Nanobody variants against phosphoribosyl-ATP diphosphatase

The surface this nanobody covered, on phosphoribosyl-ATP diphosphatase from Pseudomonadota, was a patch of helices bordered by a short loop. It offered a tryptophan and a tyrosine to pack against, several acidic side chains, and some lysine and arginine. All structures and outcomes here were computed, so experiments might show different effects on binding.

The target sequence was: MSLAALAETIARRKGADPDKSWTARLLASPEMAAEKFGEEAVEAIIEAVKGDRDRLVSEAADVIYHLLVMCAVNDITLADIERELERRSAQSGLAEKAARDQKSRG

The starting nanobody was: EVQLVESGGGLVQPGGSLRLSCAASGFTFSDYDMSWVRQAPGKGLEWIGRITYRGRTDYNPSLKSLVTISRDNSKNTLYLQMNSLRAEDTATYYCARFHRIARDEDYWGQGTTVTVSS

Predicted structure:
């Protein structure tokens, strides 16, 4: 599932029955959405420090999911986040790096 | 095949306590989050709570003070402890497996019935 597809699934779950969907439960409670994002972030930090690569991938996916849910509760979409990242790239010149080969000798 | 079998239901007096069990088979129980959900007669489903594969719990706020979810991965068993039961807690109680990708419950037991009656 791509990030765009995940974001669309989250958006479609707005107003769904919280008793039938974890996403709907989180979307119905801004406090729960924020709390769960924080919990998953801590779990990802733990796996990163341990060096457990497979578990870190799993926890990173959970962090991304809960971040997008927490944003959606505040009417922030993945597109909003992408626009902010593009704005920063235009200001920093990082968009140039994507368009041409620029690397430092390592 | 995935199987979830609830047990421990029955008749209990108001103010009483009851512990339900859910025996799981056909999958690696220790890798999955699990949920309890109930359905009162003539009503829709009501989510009770979830326990993660690591043992963290999340509860329906309206039930949080009345229930405790636990798991014993060595026995492939999920538990629901209920205290201070009231007539409104009369329901069929379902154990369900939480699907990490779909983010909802994908396999359900057949349920065990709890009746709270004086």
């Amino acid at each position: 599932m791509s990030l765009a597809a995940l974001a669309e699934t989250i958006a479609r779950r707005k107003g769904a029955d919280p008793d039938k969907s974890w996403t709907a439960r989180l979307l119905a409670s801004p406090e729960m959405a924020a709390e769960k994002f924080g919990e998953e972030a801590v779990e990802a930090i733990i796996e990163a420090v341990k060096g457990d690569r497979d578990r870190l991938v799993s926890e990173a996916a959970d962090v991304i999911y809960h971040l997008l849910v927490m944003c959606a509760v505040n009417d922030i979409t993945l597109a909003d986040i992408e626009r902010e990242l593009e704005r920063r790239s235009a200001q920093s010149g990082l968009a140039e790096k994507a368009a041409r080969d620029q690397k430092s000798r390592g | 095949e995935v199987q979830l079998v609830e047990s421990g239901g029955g008749l209990v007096q108001p103010g009483g306590s009851l512990r339900l069990s859910c025996a799981a088979s056909g999958f690696t129980f220790s890798d999955y989050d699990m949920s309890w959900v109930r359905q009162a007669p003539g009503k829709g489903l009501e989510w009770i709570g979830r326990i993660t594969y690591r043992g963290r719990t999340d509860y329906n706020p309206s039930l949080k003070s009345l229930v405790t979810i636990s798991r014993d991965n060595s026995k492939n068993t999920l538990y629901l402890q209920m205290n201070s039961l009231r007539a409104e807690d009369t329901a069929t109680y379902y154990c369900a497996r939480f699907h990490r990708i779909a983010r909802d419950e994908d396999y359900w037991g057949q349920g065990t019935t709890v009746t709270v009656s004086s």

Residues were numbered sequentially along each chain, without an antibody numbering scheme. At the start, the binder's Trp47, Arg50, Asp58 and Phe98 gathered around target Trp22, while arginines in the binding loops CDR2 and CDR3 reached toward the target's acids. Each variant was made from, and compared with, the current lead, meaning the best design up to that point.

The first variant combined Arg50Val in CDR2 with Arg103Ile in CDR3, and it ranked worse. Arg50 had rested against target Trp22. Arg103 had made a backbone hydrogen bond with that tryptophan, a salt bridge with target Asp62 and a packing contact with target Tyr65. The variant could not be placed reliably, and the loss could not be divided between its replacements.

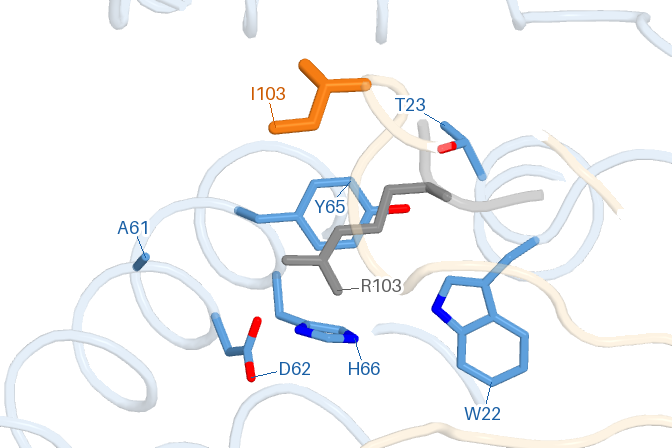
Arg103Ile is overlaid on the earlier pose near target Trp22, Asp62 and Tyr65, with the old side chain gray, the new one orange and target residues blue. Throughout, dashed lines are the polar contacts of just the one model drawn; only those that persist from model to model count as bonds in the text.

Arg100His, in CDR3, was predicted to bind worse. The arginine had hydrogen-bonded to target Ser58 and paired its charge with target Asp62. Histidine is shorter and mostly neutral, so it probably could not do the same, although its position was uncertain.

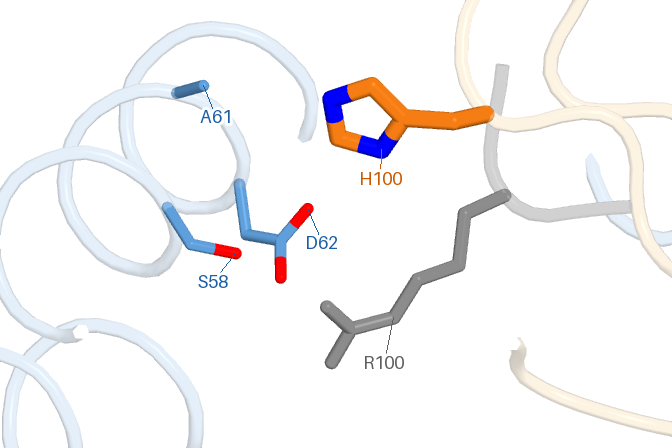
Arg100His is shown beside target Ser58 and Asp62.

Arg50Leu scored below the current lead. Leucine might seem a natural partner for target Trp22, but arginine can lay a long chain and a flat, charged tip against an aromatic ring. Losing that fit may have mattered, though there was no dependable structure to check.

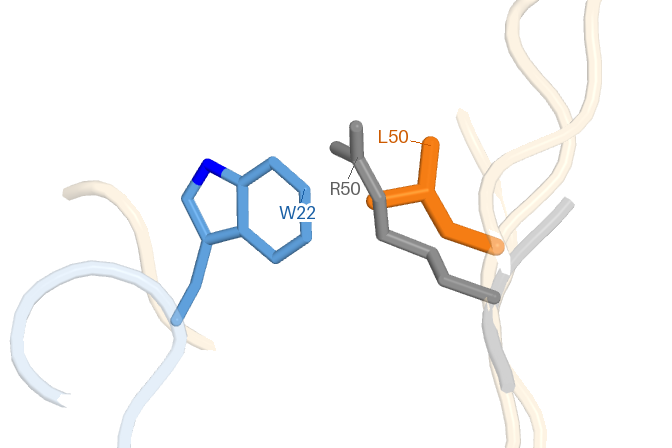
Arg50Leu is shown next to target Trp22.

Glu105Lys, in CDR3, brought a predicted loss. The glutamate had only grazed target Lys20, and the lysine's placement was unresolved. A positive charge near target Lys20 and Arg25 was plausibly unwelcome.

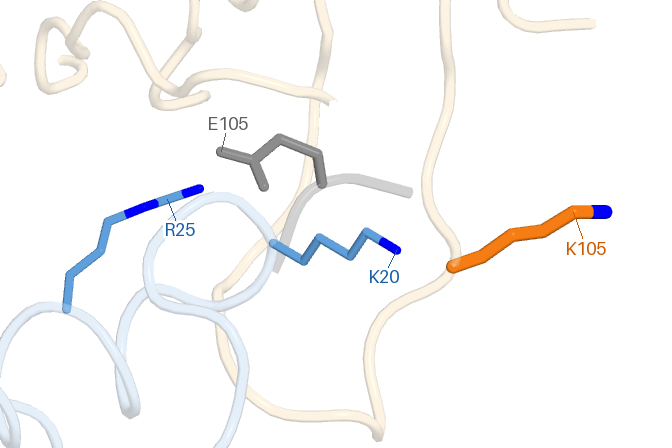
Glu105Lys is overlaid on the earlier pose near target Lys20 and Arg25.

With Tyr53Pro, in CDR2, the nanobody was less likely to bind, by the model. The tyrosine had hydrogen-bonded to target Glu59. Proline cannot donate such a bond and also restricts the backbone. Either could have hurt, and the modelled complex was too uncertain to say which.

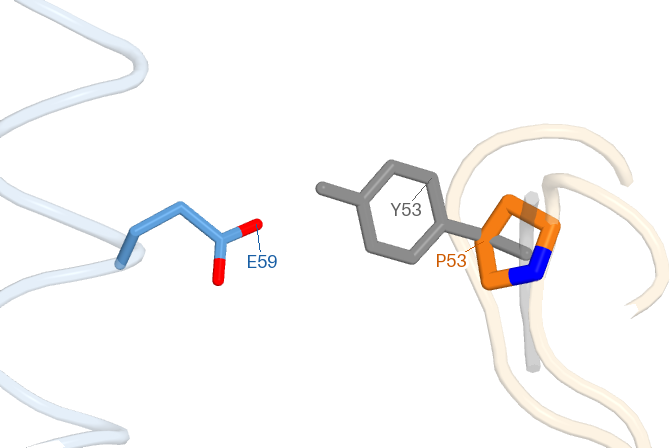
Tyr53Pro is overlaid on the earlier pose beside target Glu59.

Arg100Tyr ranked worse, again without a trustworthy pose. Like histidine, tyrosine offered a polar ring in place of a firm positive charge. Together, the two variants suggested that arginine's reach and charge suited the site by target Ser58 and Asp62. The starting design remained the current lead.

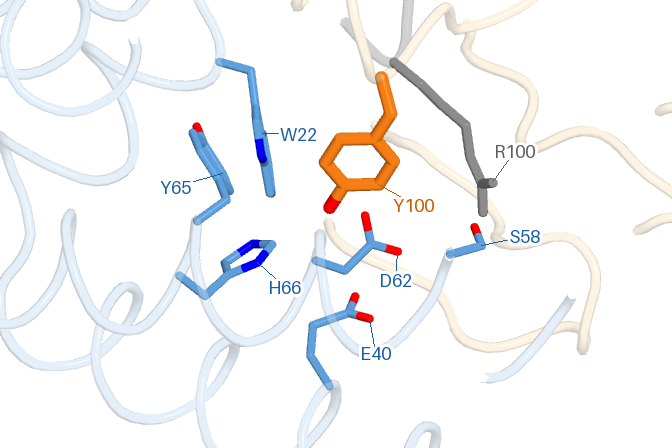
Arg100Tyr is shown among target Trp22, Ser58, Asp62 and Tyr65.

Ala102Thr, in CDR3, gave a predicted gain and became the current lead. Alanine had hardly reached target Arg13, whereas threonine packed against target Met1 and Thr9 and made a backbone hydrogen bond to target Thr23. The somewhat larger side chain seemed to seat this part of the loop more closely.

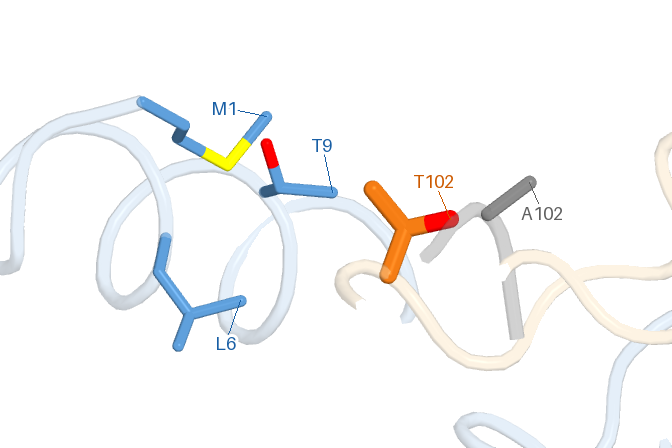
Ala102Thr is shown with target Met1, Leu6 and Thr9.

Thr52Ser and Arg103His came together, scored above the current lead, and were both carried forward. Position 52, in CDR2, had no lasting contact with the target as either residue. At 103, histidine stayed against target Tyr65 but gave up the salt bridge to target Asp62. These contacts did not explain the gain.

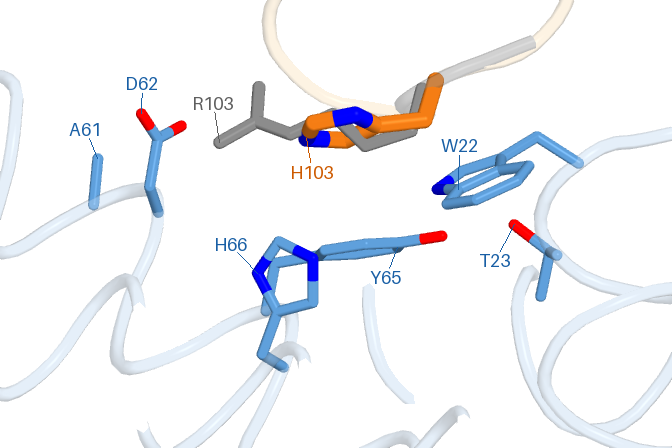
Arg103His is shown near target Trp22, Asp62 and Tyr65.

His103Arg, which restored the arginine while keeping Ser52, was predicted to bind worse, so histidine stayed. The salt bridge to target Asp62 returned and the packing on target Tyr65 persisted. In this setting, then, the model preferred histidine even though arginine added a charge pair.

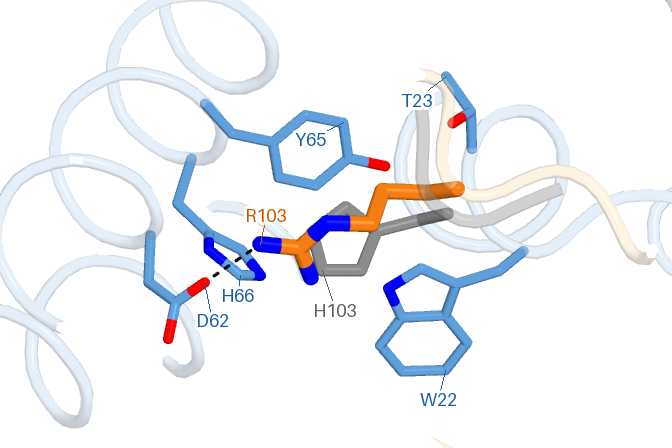
His103Arg is shown with target Asp62, Tyr65 and His66.

Glu105Ile ranked better and became the current lead. Where glutamate had merely brushed target Lys20 and Ser21, isoleucine lay against Lys20, and their backbones shared a hydrogen bond. Lysine has a long hydrocarbon stem, which probably suited a nonpolar neighbour. Elsewhere, binder Tyr53 gained a hydrogen bond to target Asp62, binder Arg54 settled against target Glu59, and binder His103 formed a backbone hydrogen bond with target Trp22. The replacement appeared to improve the fit well beyond its own position.

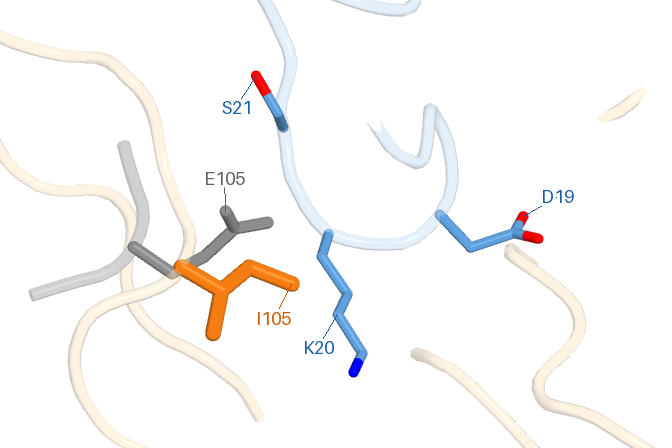
Glu105Ile is shown beside target Asp19, Lys20 and Ser21.

Ile105Thr scored below the current lead. Threonine kept both the backbone bond and the packing with target Lys20, and even added a hydrogen bond to that residue's backbone. The likely reading was that isoleucine's larger nonpolar surface was worth more than the added bond, which would have had to compete with water.

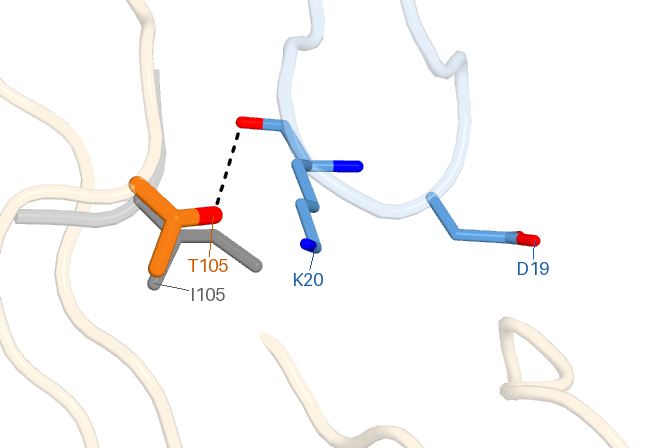
Ile105Thr is shown next to target Asp19 and Lys20.

Arg56Asn, in CDR2, ranked about level with the current lead and was not kept. Arginine had formed salt bridges with target Glu39 and Glu43, which asparagine scarcely reached. Those charge pairs apparently contributed little overall, as is common when salt bridges are exposed to solvent.

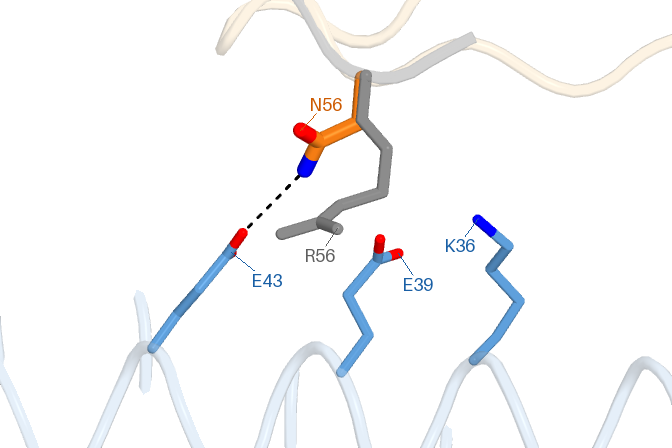
Arg56Asn is shown with target Lys36, Glu39 and Glu43.

Pairing Arg50Met with Ile105Thr produced a large predicted loss. Arg50 had leaned on target Trp22, despite the nearby positive charge of target Lys36, and methionine held no stable contact at all. Thr105 hydrogen-bonded to the backbone of target Lys20, but the packing and the bond between the two backbones were gone. Since Ile105Thr alone had cost less, Arg50Met probably added to the damage, consistent with the earlier leucine result.

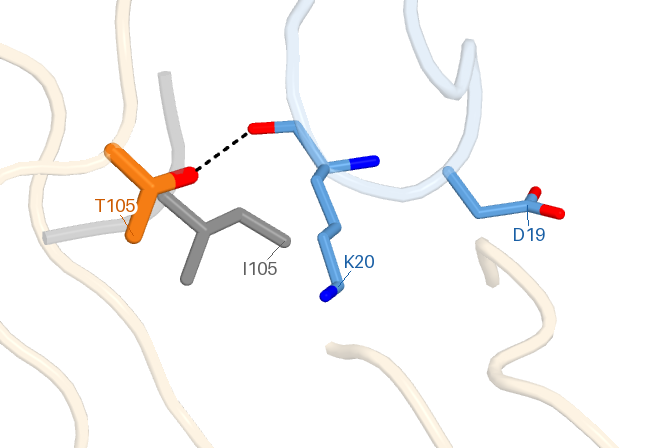
Ile105Thr, from the paired variant, is shown near target Asp19 and Lys20.

Thr102Glu made binding less likely, by the model. Glutamate still touched target Thr9 and gained a salt bridge with target Arg13, but the backbone hydrogen bond to target Thr23 disappeared. The new charge pair seemingly did not make up for what threonine had provided.

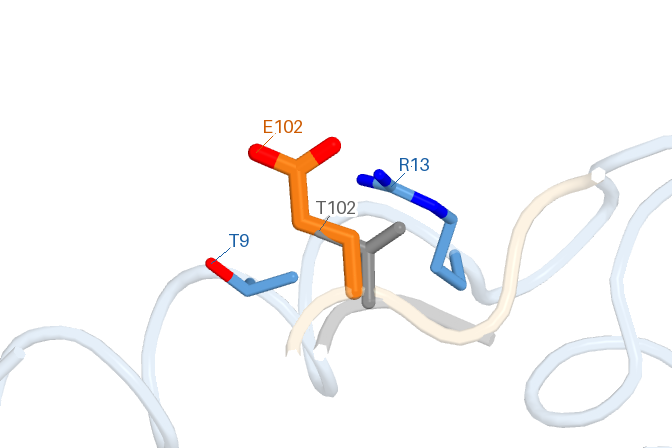
Thr102Glu is shown beside target Thr9 and Arg13.

Thr102Val ranked far worse. Valine has nearly the shape of threonine, and it kept both the packing on target Thr9 and the backbone bond to target Thr23, so the contacts left the drop unexplained. Threonine's hydroxyl, absent from alanine, glutamate and valine alike, may have helped the loop's shape or hydration.

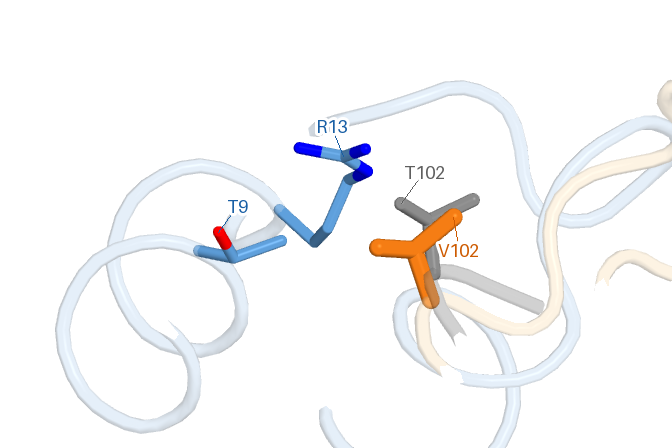
Thr102Val is shown with target Thr9 and Arg13.

His103Arg, now made alongside Ile105, was predicted to bind better and was kept. Arginine retained histidine's backbone bond with target Trp22 and its packing on target Trp22 and Tyr65, while adding the salt bridge to target Asp62. Binder Thr102 also came to rest against target Arg13. The same replacement had ranked worse when position 105 was glutamate, the only sequence difference between the two comparisons. Perhaps Ile105 held the loop where arginine could engage the tryptophan and the aspartate at once.

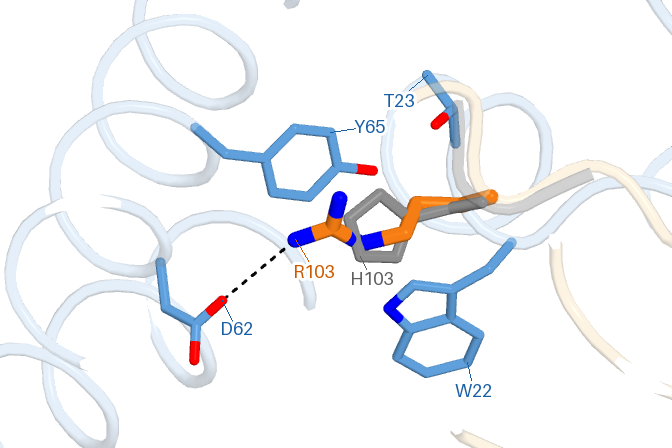
His103Arg is shown among target Trp22, Thr23, Asp62 and Tyr65.

That variant was the best overall. It differed from the start by Thr52Ser, Ala102Thr and Glu105Ile, ranked far better than the start, and had a confidently predicted interface.

Its sequence was: EVQLVESGGGLVQPGGSLRLSCAASGFTFSDYDMSWVRQAPGKGLEWIGRISYRGRTDYNPSLKSLVTISRDNSKNTLYLQMNSLRAEDTATYYCARFHRITRDIDYWGQGTTVTVSS

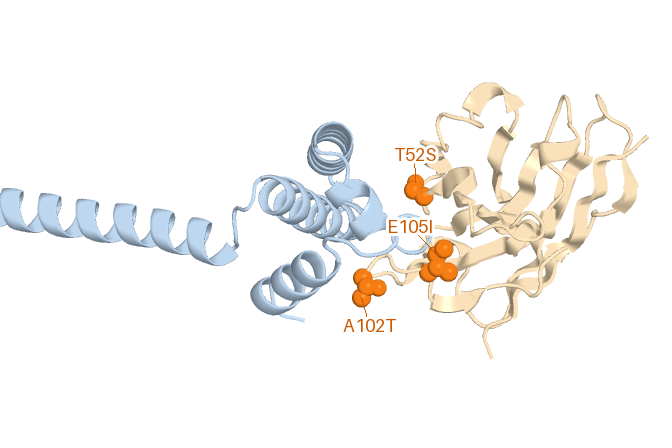
The whole final complex is shown with the target pale blue, the binder pale orange and the side chains that differ from the start as orange spheres.

So what did this target want from a binder? The predictions favored a design that surrounded target Trp22 with binder Trp47, Arg50, Asp58, Phe98 and Arg103, although only the arginines among these were varied. Toward the acidic helix bearing target Glu59 and Asp62, they favored a hydrogen-bonding tyrosine at binder position 53. They also favored arginine at 100 in the starting design, though its contacts did not persist in the final complex. Further along CDR3, they preferred a small, hydroxyl-bearing threonine at 102, a nonpolar isoleucine at 105 against target Lys20, and arginine at 103 once that isoleucine was present.

The predictions argued against aliphatic replacements for binder Arg50, proline at 53, aromatic rings at 100, valine or glutamate at 102, and charged or small polar side chains at 105. They also gave no automatic reward for a salt bridge: those at binder position 56 were dispensable, the one at 102 accompanied a loss, and the one at 103 accompanied a gain only with Ile105 nearby.